Researcher: The target is the periplasmic heavy metal sensor from Leptospira.

Target sequence: MFRKVAKMTAILAVISSAIVFAQGCGHHKWLSPEKRAEMVVQKLKSELELNESQAATLEKIKGEVLAKRKELNLPEGHFLPKEAVDEIRGEKLNVDKWNKYGQEREKKKGELRTFILKKAVEFHAILTPAQRNKLADLITKFQDKFRKEKEEG

Starting binder: SDEEDQRIFIRQAAEMMKEFLEENGEGDEETDEVVDKLAEEFIKEEDSGIASLFAAMANILAAL

Predicted starting complex, target first:
Amino acid sequence: MFRKVAKMTAILAVISSAIVFAQGCGHHKWLSPEKRAEMVVQKLKSELELNESQAATLEKIKGEVLAKRKELNLPEGHFLPKEAVDEIRGEKLNVDKWNKYGQEREKKKGELRTFILKKAVEFHAILTPAQRNKLADLITKFQDKFRKEKEEG
Amino acid sequence: SDEEDQRIFIRQAAEMMKEFLEENGEGDEETDEVVDKLAEEFIKEEDSGIASLFAAMANILAAL
């Protein structure tokens, strides 16, 4: 399974980088991870009506997630590292080297996702029953709206 | 502006949600259209809890 993905990754990485570059030039400026994390925190504080202690814990979790992201050195989007760009200037691409880069990127993304889930568990633990019900109700409303749009669409 | 940032936040969340769904074998053109349509509705309803949850969930699921 990974070998099939690996063989496609070298060619797809080149094409994907061109697509990501075009999207970056496509008249949108995406928000940084820091700005997005700030906005997630503000929305959660508002929607769940967090008290000062809960809000402080969420701010701490935000800092930890951003620090973990920085520790893992994950680039925004699908940008190629300098090494990969330099290899394109050469006469021959190394399939194994490009596969290894892709595997390392996916491993780091998985580590960050696991860390975020761990922090989400910690955050859930400090919520009141009423706040947990509010969150569950919002998730249900989203799922119902998504299903309705698919039926009408 | 803050309003522009809110619109970008929601649109970026839509792109992240579509990528997550595709990675889990649930992506198709119809689903992508629904996600994009909901994102534009959520932009119009910036203060709704469902819009806030959508954006937060997309960021969490996509691992920021």

All structures and binding outcomes here are computed by a model rather than measured.

Could you say whether I8V in the binder is a favourable change?

Modeller: It is predicted to be neutral. Isoleucine 8, in the binder's first helix, rests against the target's W30 and L31, and valine keeps both contacts. The methyl group it gives up seems dispensable. The starting design remains the baseline.

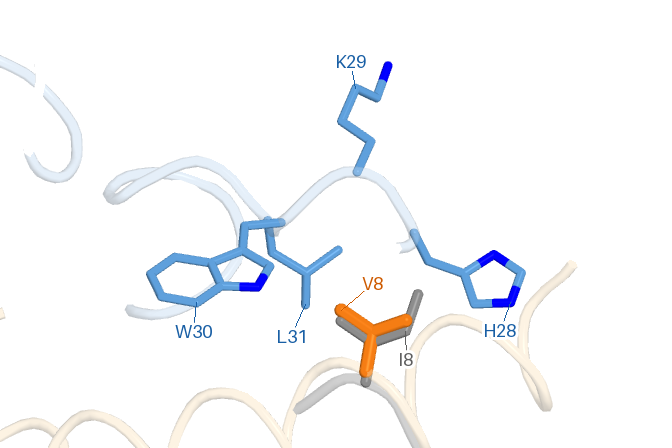
I8V beside the target's K29, W30 and L31, with the old side chain in gray, the new one in orange and target residues in blue. The close-ups each come from a single predicted structure, whose polar contacts are dashed; the text counts only contacts that most of the models share.

Researcher: Say we engineered D5P and R11Q into the binder together. Gain, loss, or no real change?

Modeller: A predicted loss. In the first helix, D5 forms a salt bridge with the target's K35, whereas proline only grazes L31 and M39. Position 11 brushes the target's W30 as either residue. The binder's Q12 gains contact with L31, but its Q6 loses M39. The missing salt bridge is a plausible cause, though this design can't separate the substitutions.

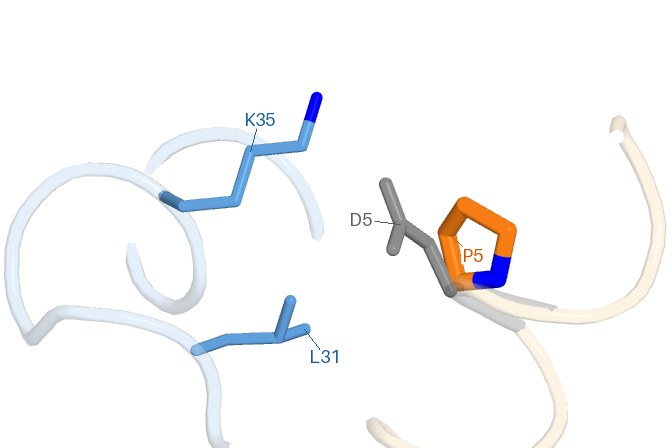
D5P with the target's L31 and K35.

Researcher: Does I8L leave binding intact?

Modeller: No, it is expected to impair binding. Leucine keeps the target's L31 but trades W30 for K29, and the binder settles differently. Since valine is tolerated, this spot may prefer a side chain that branches close to the backbone, as valine and isoleucine do.

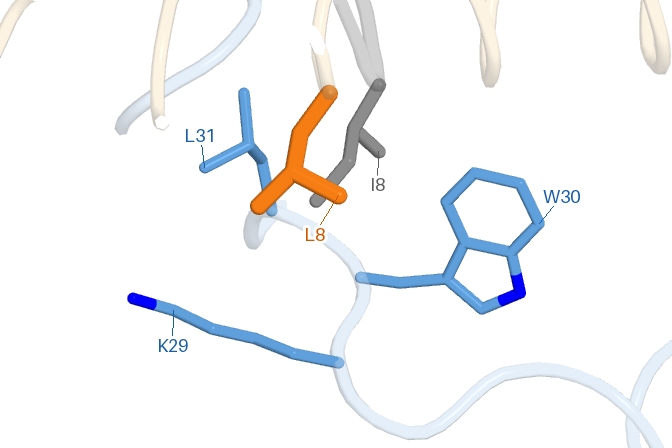
I8L with the target's K29, W30 and L31.

Researcher: Verdict on F54Y?

Modeller: Detrimental, by prediction. F54, in the third helix, lies against the target's F142, while tyrosine finds no lasting contact. The binder's Q6 and T31 also lose their packing against the target's M39 and F146. The added hydroxyl probably suits this hydrophobic patch poorly.

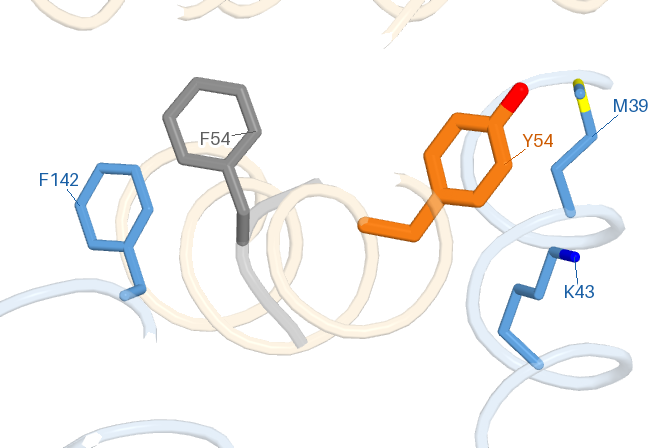
F54Y with the target's M39, K43 and F142.

Researcher: Is R11Q together with M57E favourable?

Modeller: No, the pair is computed to be unfavourable. Glutamine 11 gives up arginine's faint contact with the target's W30. In the third helix, M57 just reaches the target's I139, and glutamate skims F142 instead. The binder moves, and its T31 comes off F146. A charge beside hydrophobic residues could be costly, but R11Q may share the blame.

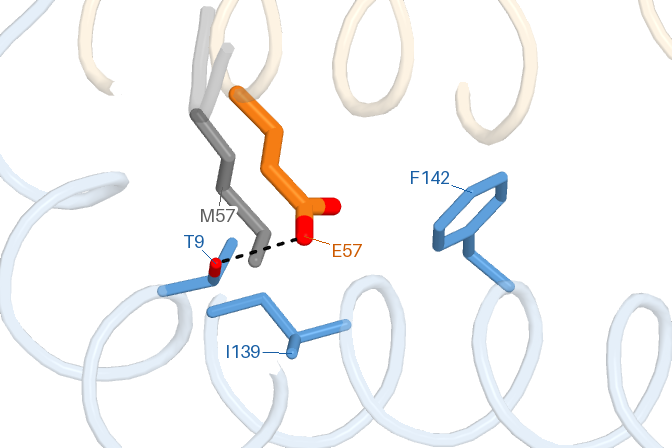
M57E with the target's I139 and F142.

Researcher: Suppose we put in V34E. What happens to binding?

Modeller: A large predicted loss. V34, in the second helix, nestles among the target's F146, E149 and K150. With glutamate, the model can't place the binder reliably, so there are no new contacts to read. Presumably a carboxylate is unwelcome between an aromatic ring and another glutamate.

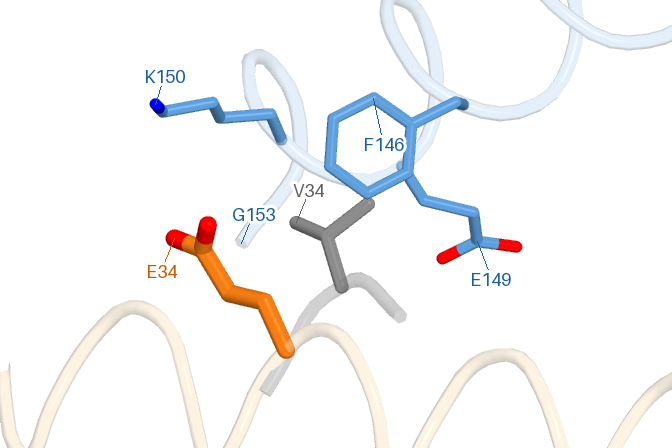
V34E with the target's F146, E149 and K150.

Researcher: Does binding hold up with F42S?

Modeller: No, it weakens in the prediction. F42, in the second helix, covers the target's F142 and K145, and serine keeps hold of neither. The binder repositions, losing the hydrogen bond from its Q6 to K43 and the packing of its T31 and S52 against F146 and E47. The ring's bulk seems to help seat the whole binder.

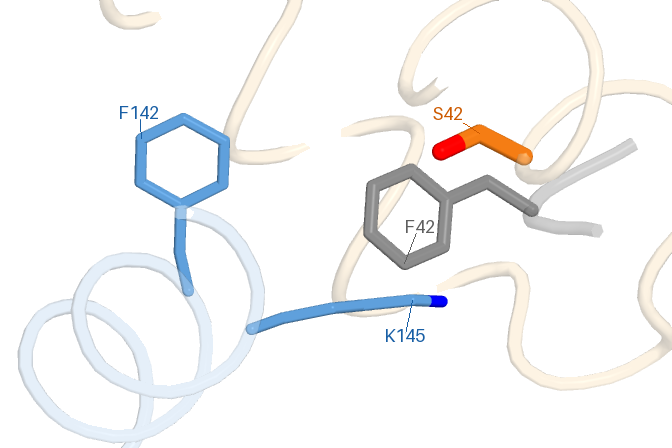
F42S with the target's F142 and K145.

Researcher: Your verdict on N59E?

Modeller: Predicted to be detrimental. N59, in the third helix, touches the target's R36 and V40 and hydrogen-bonds to R36. Glutamate keeps the packing and forms a salt bridge with R36, and the binder's V35 and M57 gain contacts. However, its E41 loses the salt bridge to K145, its I50 leaves F142 and its Q6 leaves M39. Those losses may outweigh the new charge pair.

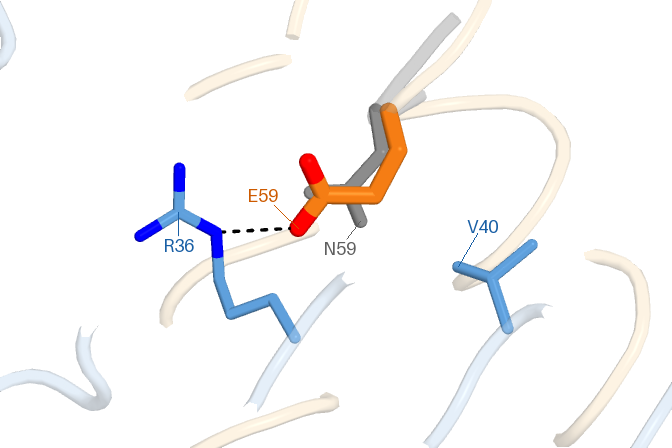
N59E with the target's R36 and V40.

Researcher: Would Q12L be a favourable change?

Modeller: No, it is predicted to be strongly unfavourable. Q12, in the first helix, fits against the target's W30 and R36 and hydrogen-bonds to the backbone of L31. Leucine's side chain can't make that bond, and no dependable binding arrangement emerges. The amide may anchor this target loop.

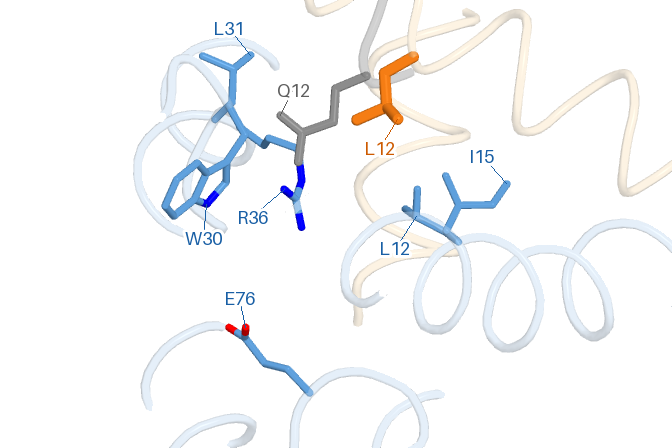
Q12L with the target's W30, L31 and R36.

Researcher: Say we introduced L38F. Gain, loss, or no real change?

Modeller: A modelled loss. L38, in the second helix, meets the target's K145, F146 and E149. Phenylalanine keeps these and adds F142, but the binder's T31 loses its packing against F146, and its S52 parts from E47. The larger ring may gain its contact at the expense of the fit elsewhere.

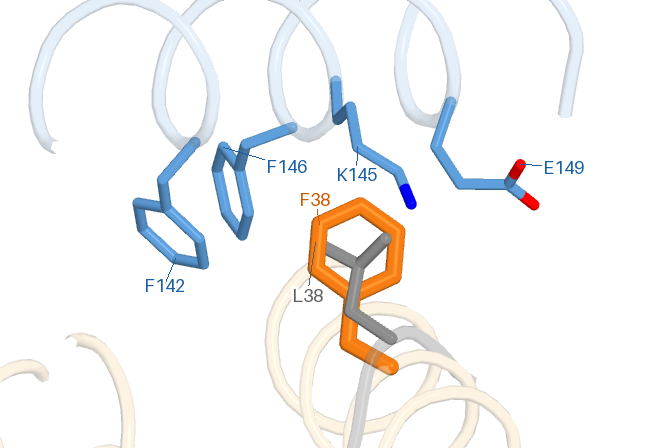
L38F with the target's F142, K145, F146 and E149.

Researcher: Does M57L leave binding intact?

Modeller: Yes, and it is predicted to improve it, so M57L joins the baseline. Methionine only brushes the target's I139, and leucine has no consistent target contact. The gains are elsewhere: the binder's E19 forms a salt bridge with R105, its F20 meets R113 and its I60 meets I116. Leucine may settle the binder's own helices, though its contacts don't explain the result.

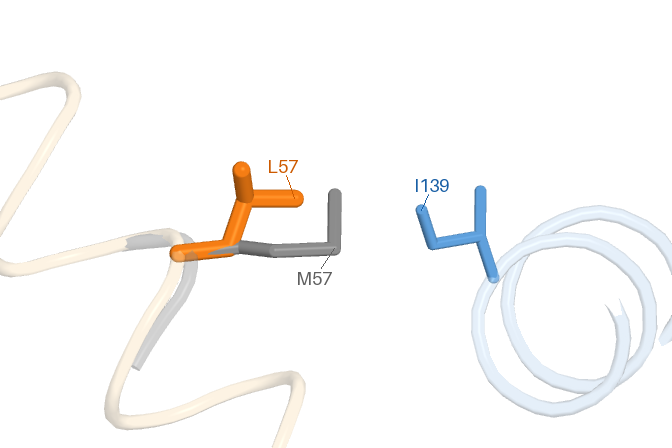
M57L with the target's I139.

Researcher: Verdict on E15R?

Modeller: Strongly detrimental, in the prediction. Both residues lie against the target's W30 from the first helix, but with arginine the binder shifts. Its Q12 loses contact with R36, and its E19 loses salt bridges to R105 and K109. Reversing the charge plausibly sits badly with a target surface so rich in lysine and arginine.

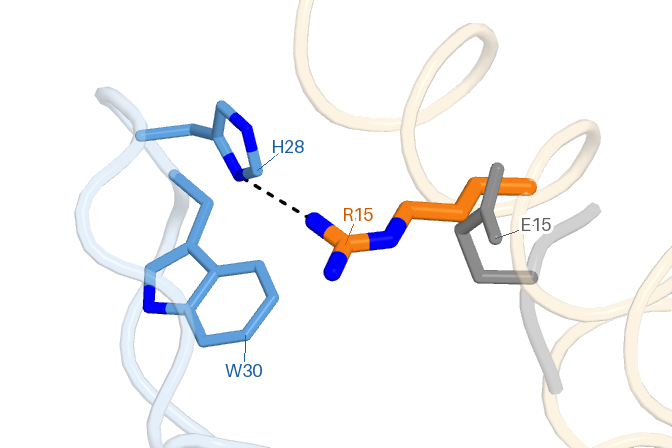
E15R with the target's H28 and W30.

Researcher: Could you say whether L64I is favourable?

Modeller: It is predicted to be unfavourable. The backbone of L64, the binder's C-terminal residue, hydrogen-bonds to the target's R36, and with isoleucine it bonds to R69 instead. The binder's E19 loses its salt bridge to R105, and its E30 leaves K150. The different branching may reposition the tail, but the link to those distant losses is unclear.

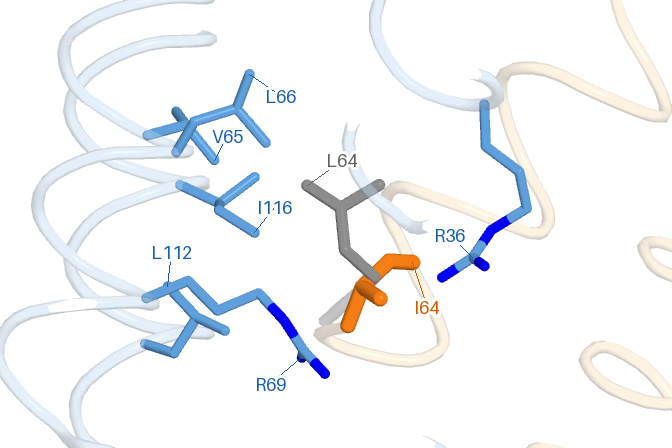
L64I with the target's R36, R69, L112 and I116.

Researcher: Say we engineered Q12L into the baseline that now carries M57L. Gain, loss, or no real change?

Modeller: Again a large predicted loss. Glutamine still touches the target's W30 and R36 and bonds to the L31 backbone, while leucine leaves the binder's placement uncertain. M57L apparently can't compensate for removing that amide.

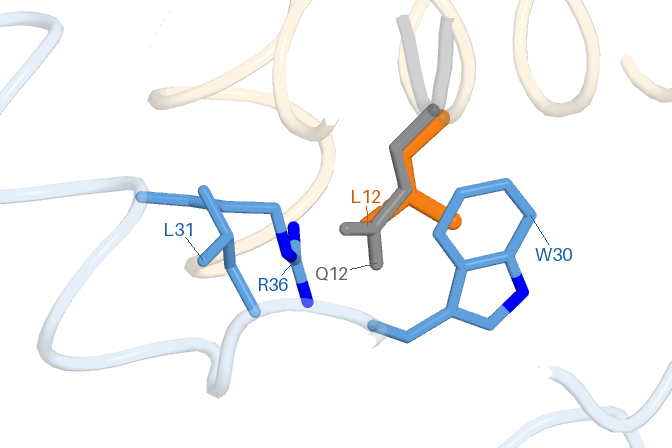
Q12L laid onto the earlier design's pose, with the target's W30, L31 and R36.

Researcher: Is binding preserved with V35L?

Modeller: Yes, and it is computed to improve. V35, in the second helix, hardly reaches the target's F146, whereas leucine sits firmly against the ring. The longer hydrophobic side chain probably closes a gap. The baseline now carries M57L and V35L.

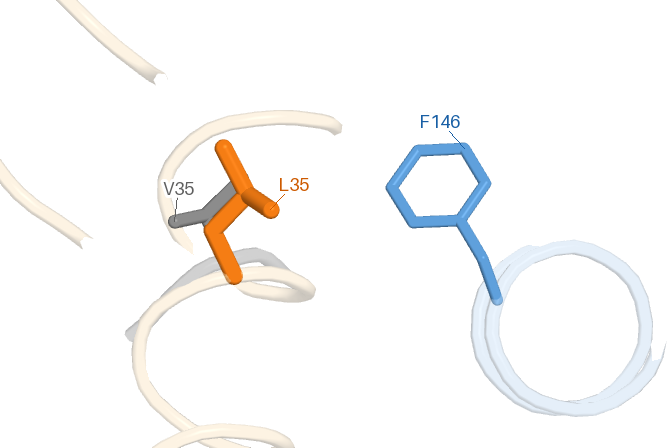
V35L with the target's F146.

Researcher: What is the verdict on Q12F?

Modeller: Predicted to be severely detrimental. Phenylalanine keeps glutamine's contacts with the target's W30 and R36 but loses the hydrogen bond to the L31 backbone. The binder's S52, L53 and A56 gain contacts, while its M16, F20 and I60 come away from R36, R113 and I116. Together with Q12L, this suggests hydrophobic packing can't replace that bond.

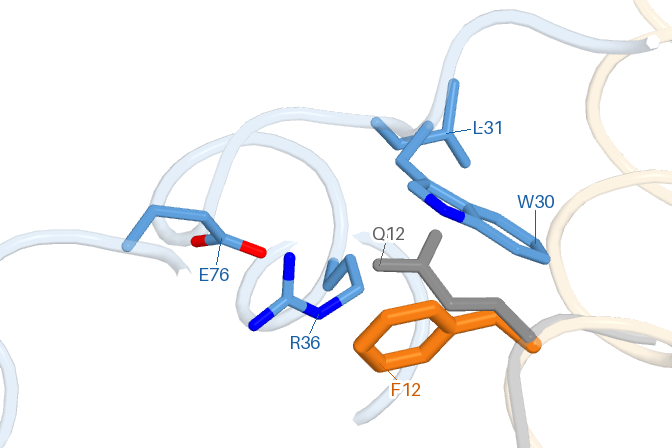
Q12F with the target's W30, L31 and R36.

Researcher: Is Q6E a favourable change?

Modeller: Neither favourable nor harmful, by prediction. Q6, in the first helix, touches the target's M39 and hydrogen-bonds to K43. Glutamate forms a salt bridge with K43 but gives up M39, and the changes seem to cancel. The baseline keeps Q6.

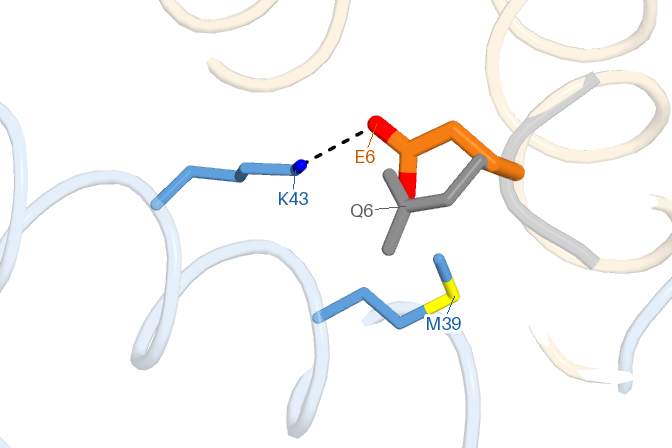
Q6E with the target's M39 and K43.

Researcher: Suppose we made E46P and A56I together. Gain, loss, or no real change?

Modeller: A predicted gain, and both enter the baseline. E46, in the loop before the third helix, has no stable target contact, while proline's backbone accepts a hydrogen bond from the target's K43. A56, in that helix, only grazes the target's V40 and L44, whereas isoleucine fits against V40, K43 and L44. The binder's L53 and L57 gain F142, though its I60 loses I116. A stiffer loop and a better-filled hydrophobic patch could both help, but neither substitution can be credited alone.

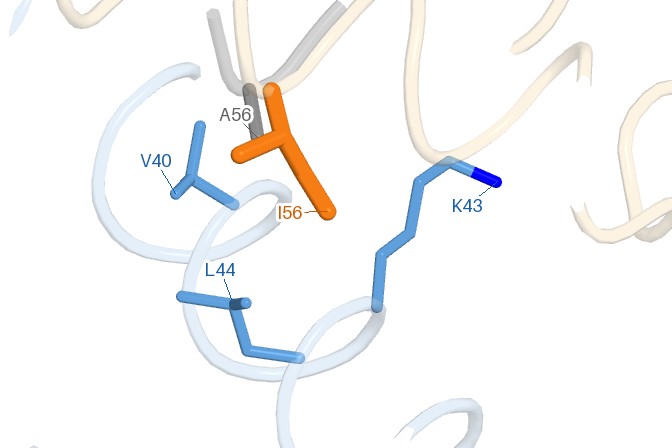
A56I with the target's V40, K43 and L44.

Researcher: Does V34Y leave binding intact?

Modeller: No, it is expected to impair binding. Tyrosine keeps valine's contacts with the target's F146, E149 and K150 and adds hydrogen bonds to the backbone of the latter two. Yet the binder's E30 and T31 both lose K150, and T31 also leaves F146. Taken with V34E, this suggests the site prefers a compact, nonpolar side chain.

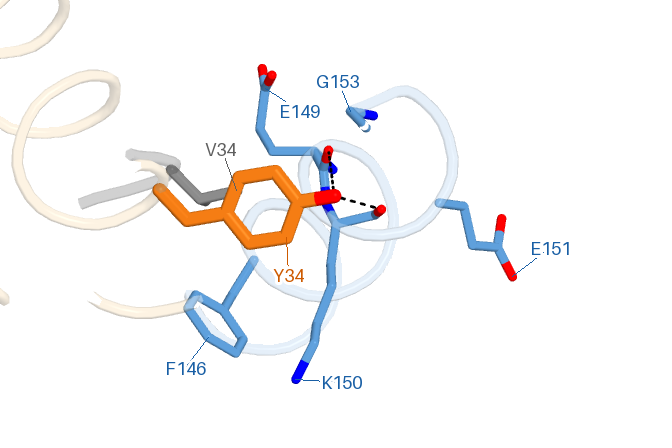
V34Y with the target's F146, E149 and K150.

Researcher: Which design is best overall?

Modeller: The one carrying V35L, E46P, A56I and M57L. Its predicted binding is far better than the starting design's, and its interface is modelled with confidence.

Final binder: SDEEDQRIFIRQAAEMMKEFLEENGEGDEETDEVLDKLAEEFIKEPDSGIASLFAILANILAAL

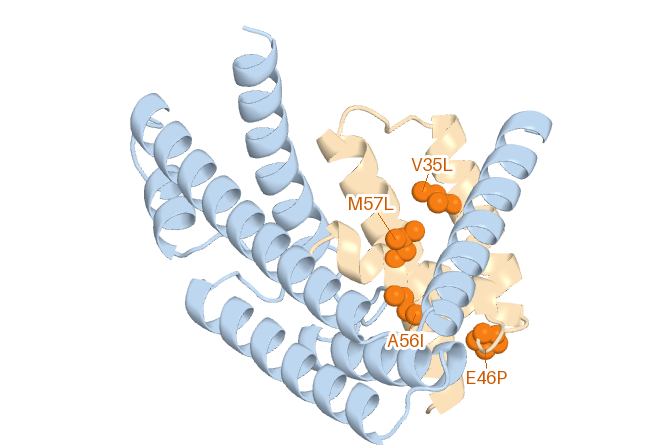
The whole final complex, with the target in pale blue, the binder in pale orange and side chains that differ from the start as orange spheres.

Researcher: What does this target want from a binder?

Modeller: The predictions favour hydrophobic side chains of well-matched size, held in place by polar contacts. In the binder's first helix, they favour glutamine at 12 for its bond to the target's L31 backbone, isoleucine or valine at 8 against W30 and L31, and glutamate at 15. Position 6 accepts glutamine or glutamate facing the target's K43.

Around the target's F142 and F146, they favour valine at binder position 34, leucine at 35, 38 and 57, and phenylalanine at 42 and 54. Isoleucine at 56, against the target's V40 and L44, is favoured in combination with proline at 46. Asparagine at 59 and leucine at 64 are the preferred partners for the target's R36.

They disfavour a hydrophobic replacement at binder position 12, arginine at 15 and glutamate at 34 most strongly. Larger rings at 34 or 38, serine at 42 and a hydroxyl at 54 are also worth avoiding. An added salt bridge or hydrogen bond is no guarantee of better predicted binding when contacts elsewhere are lost with it.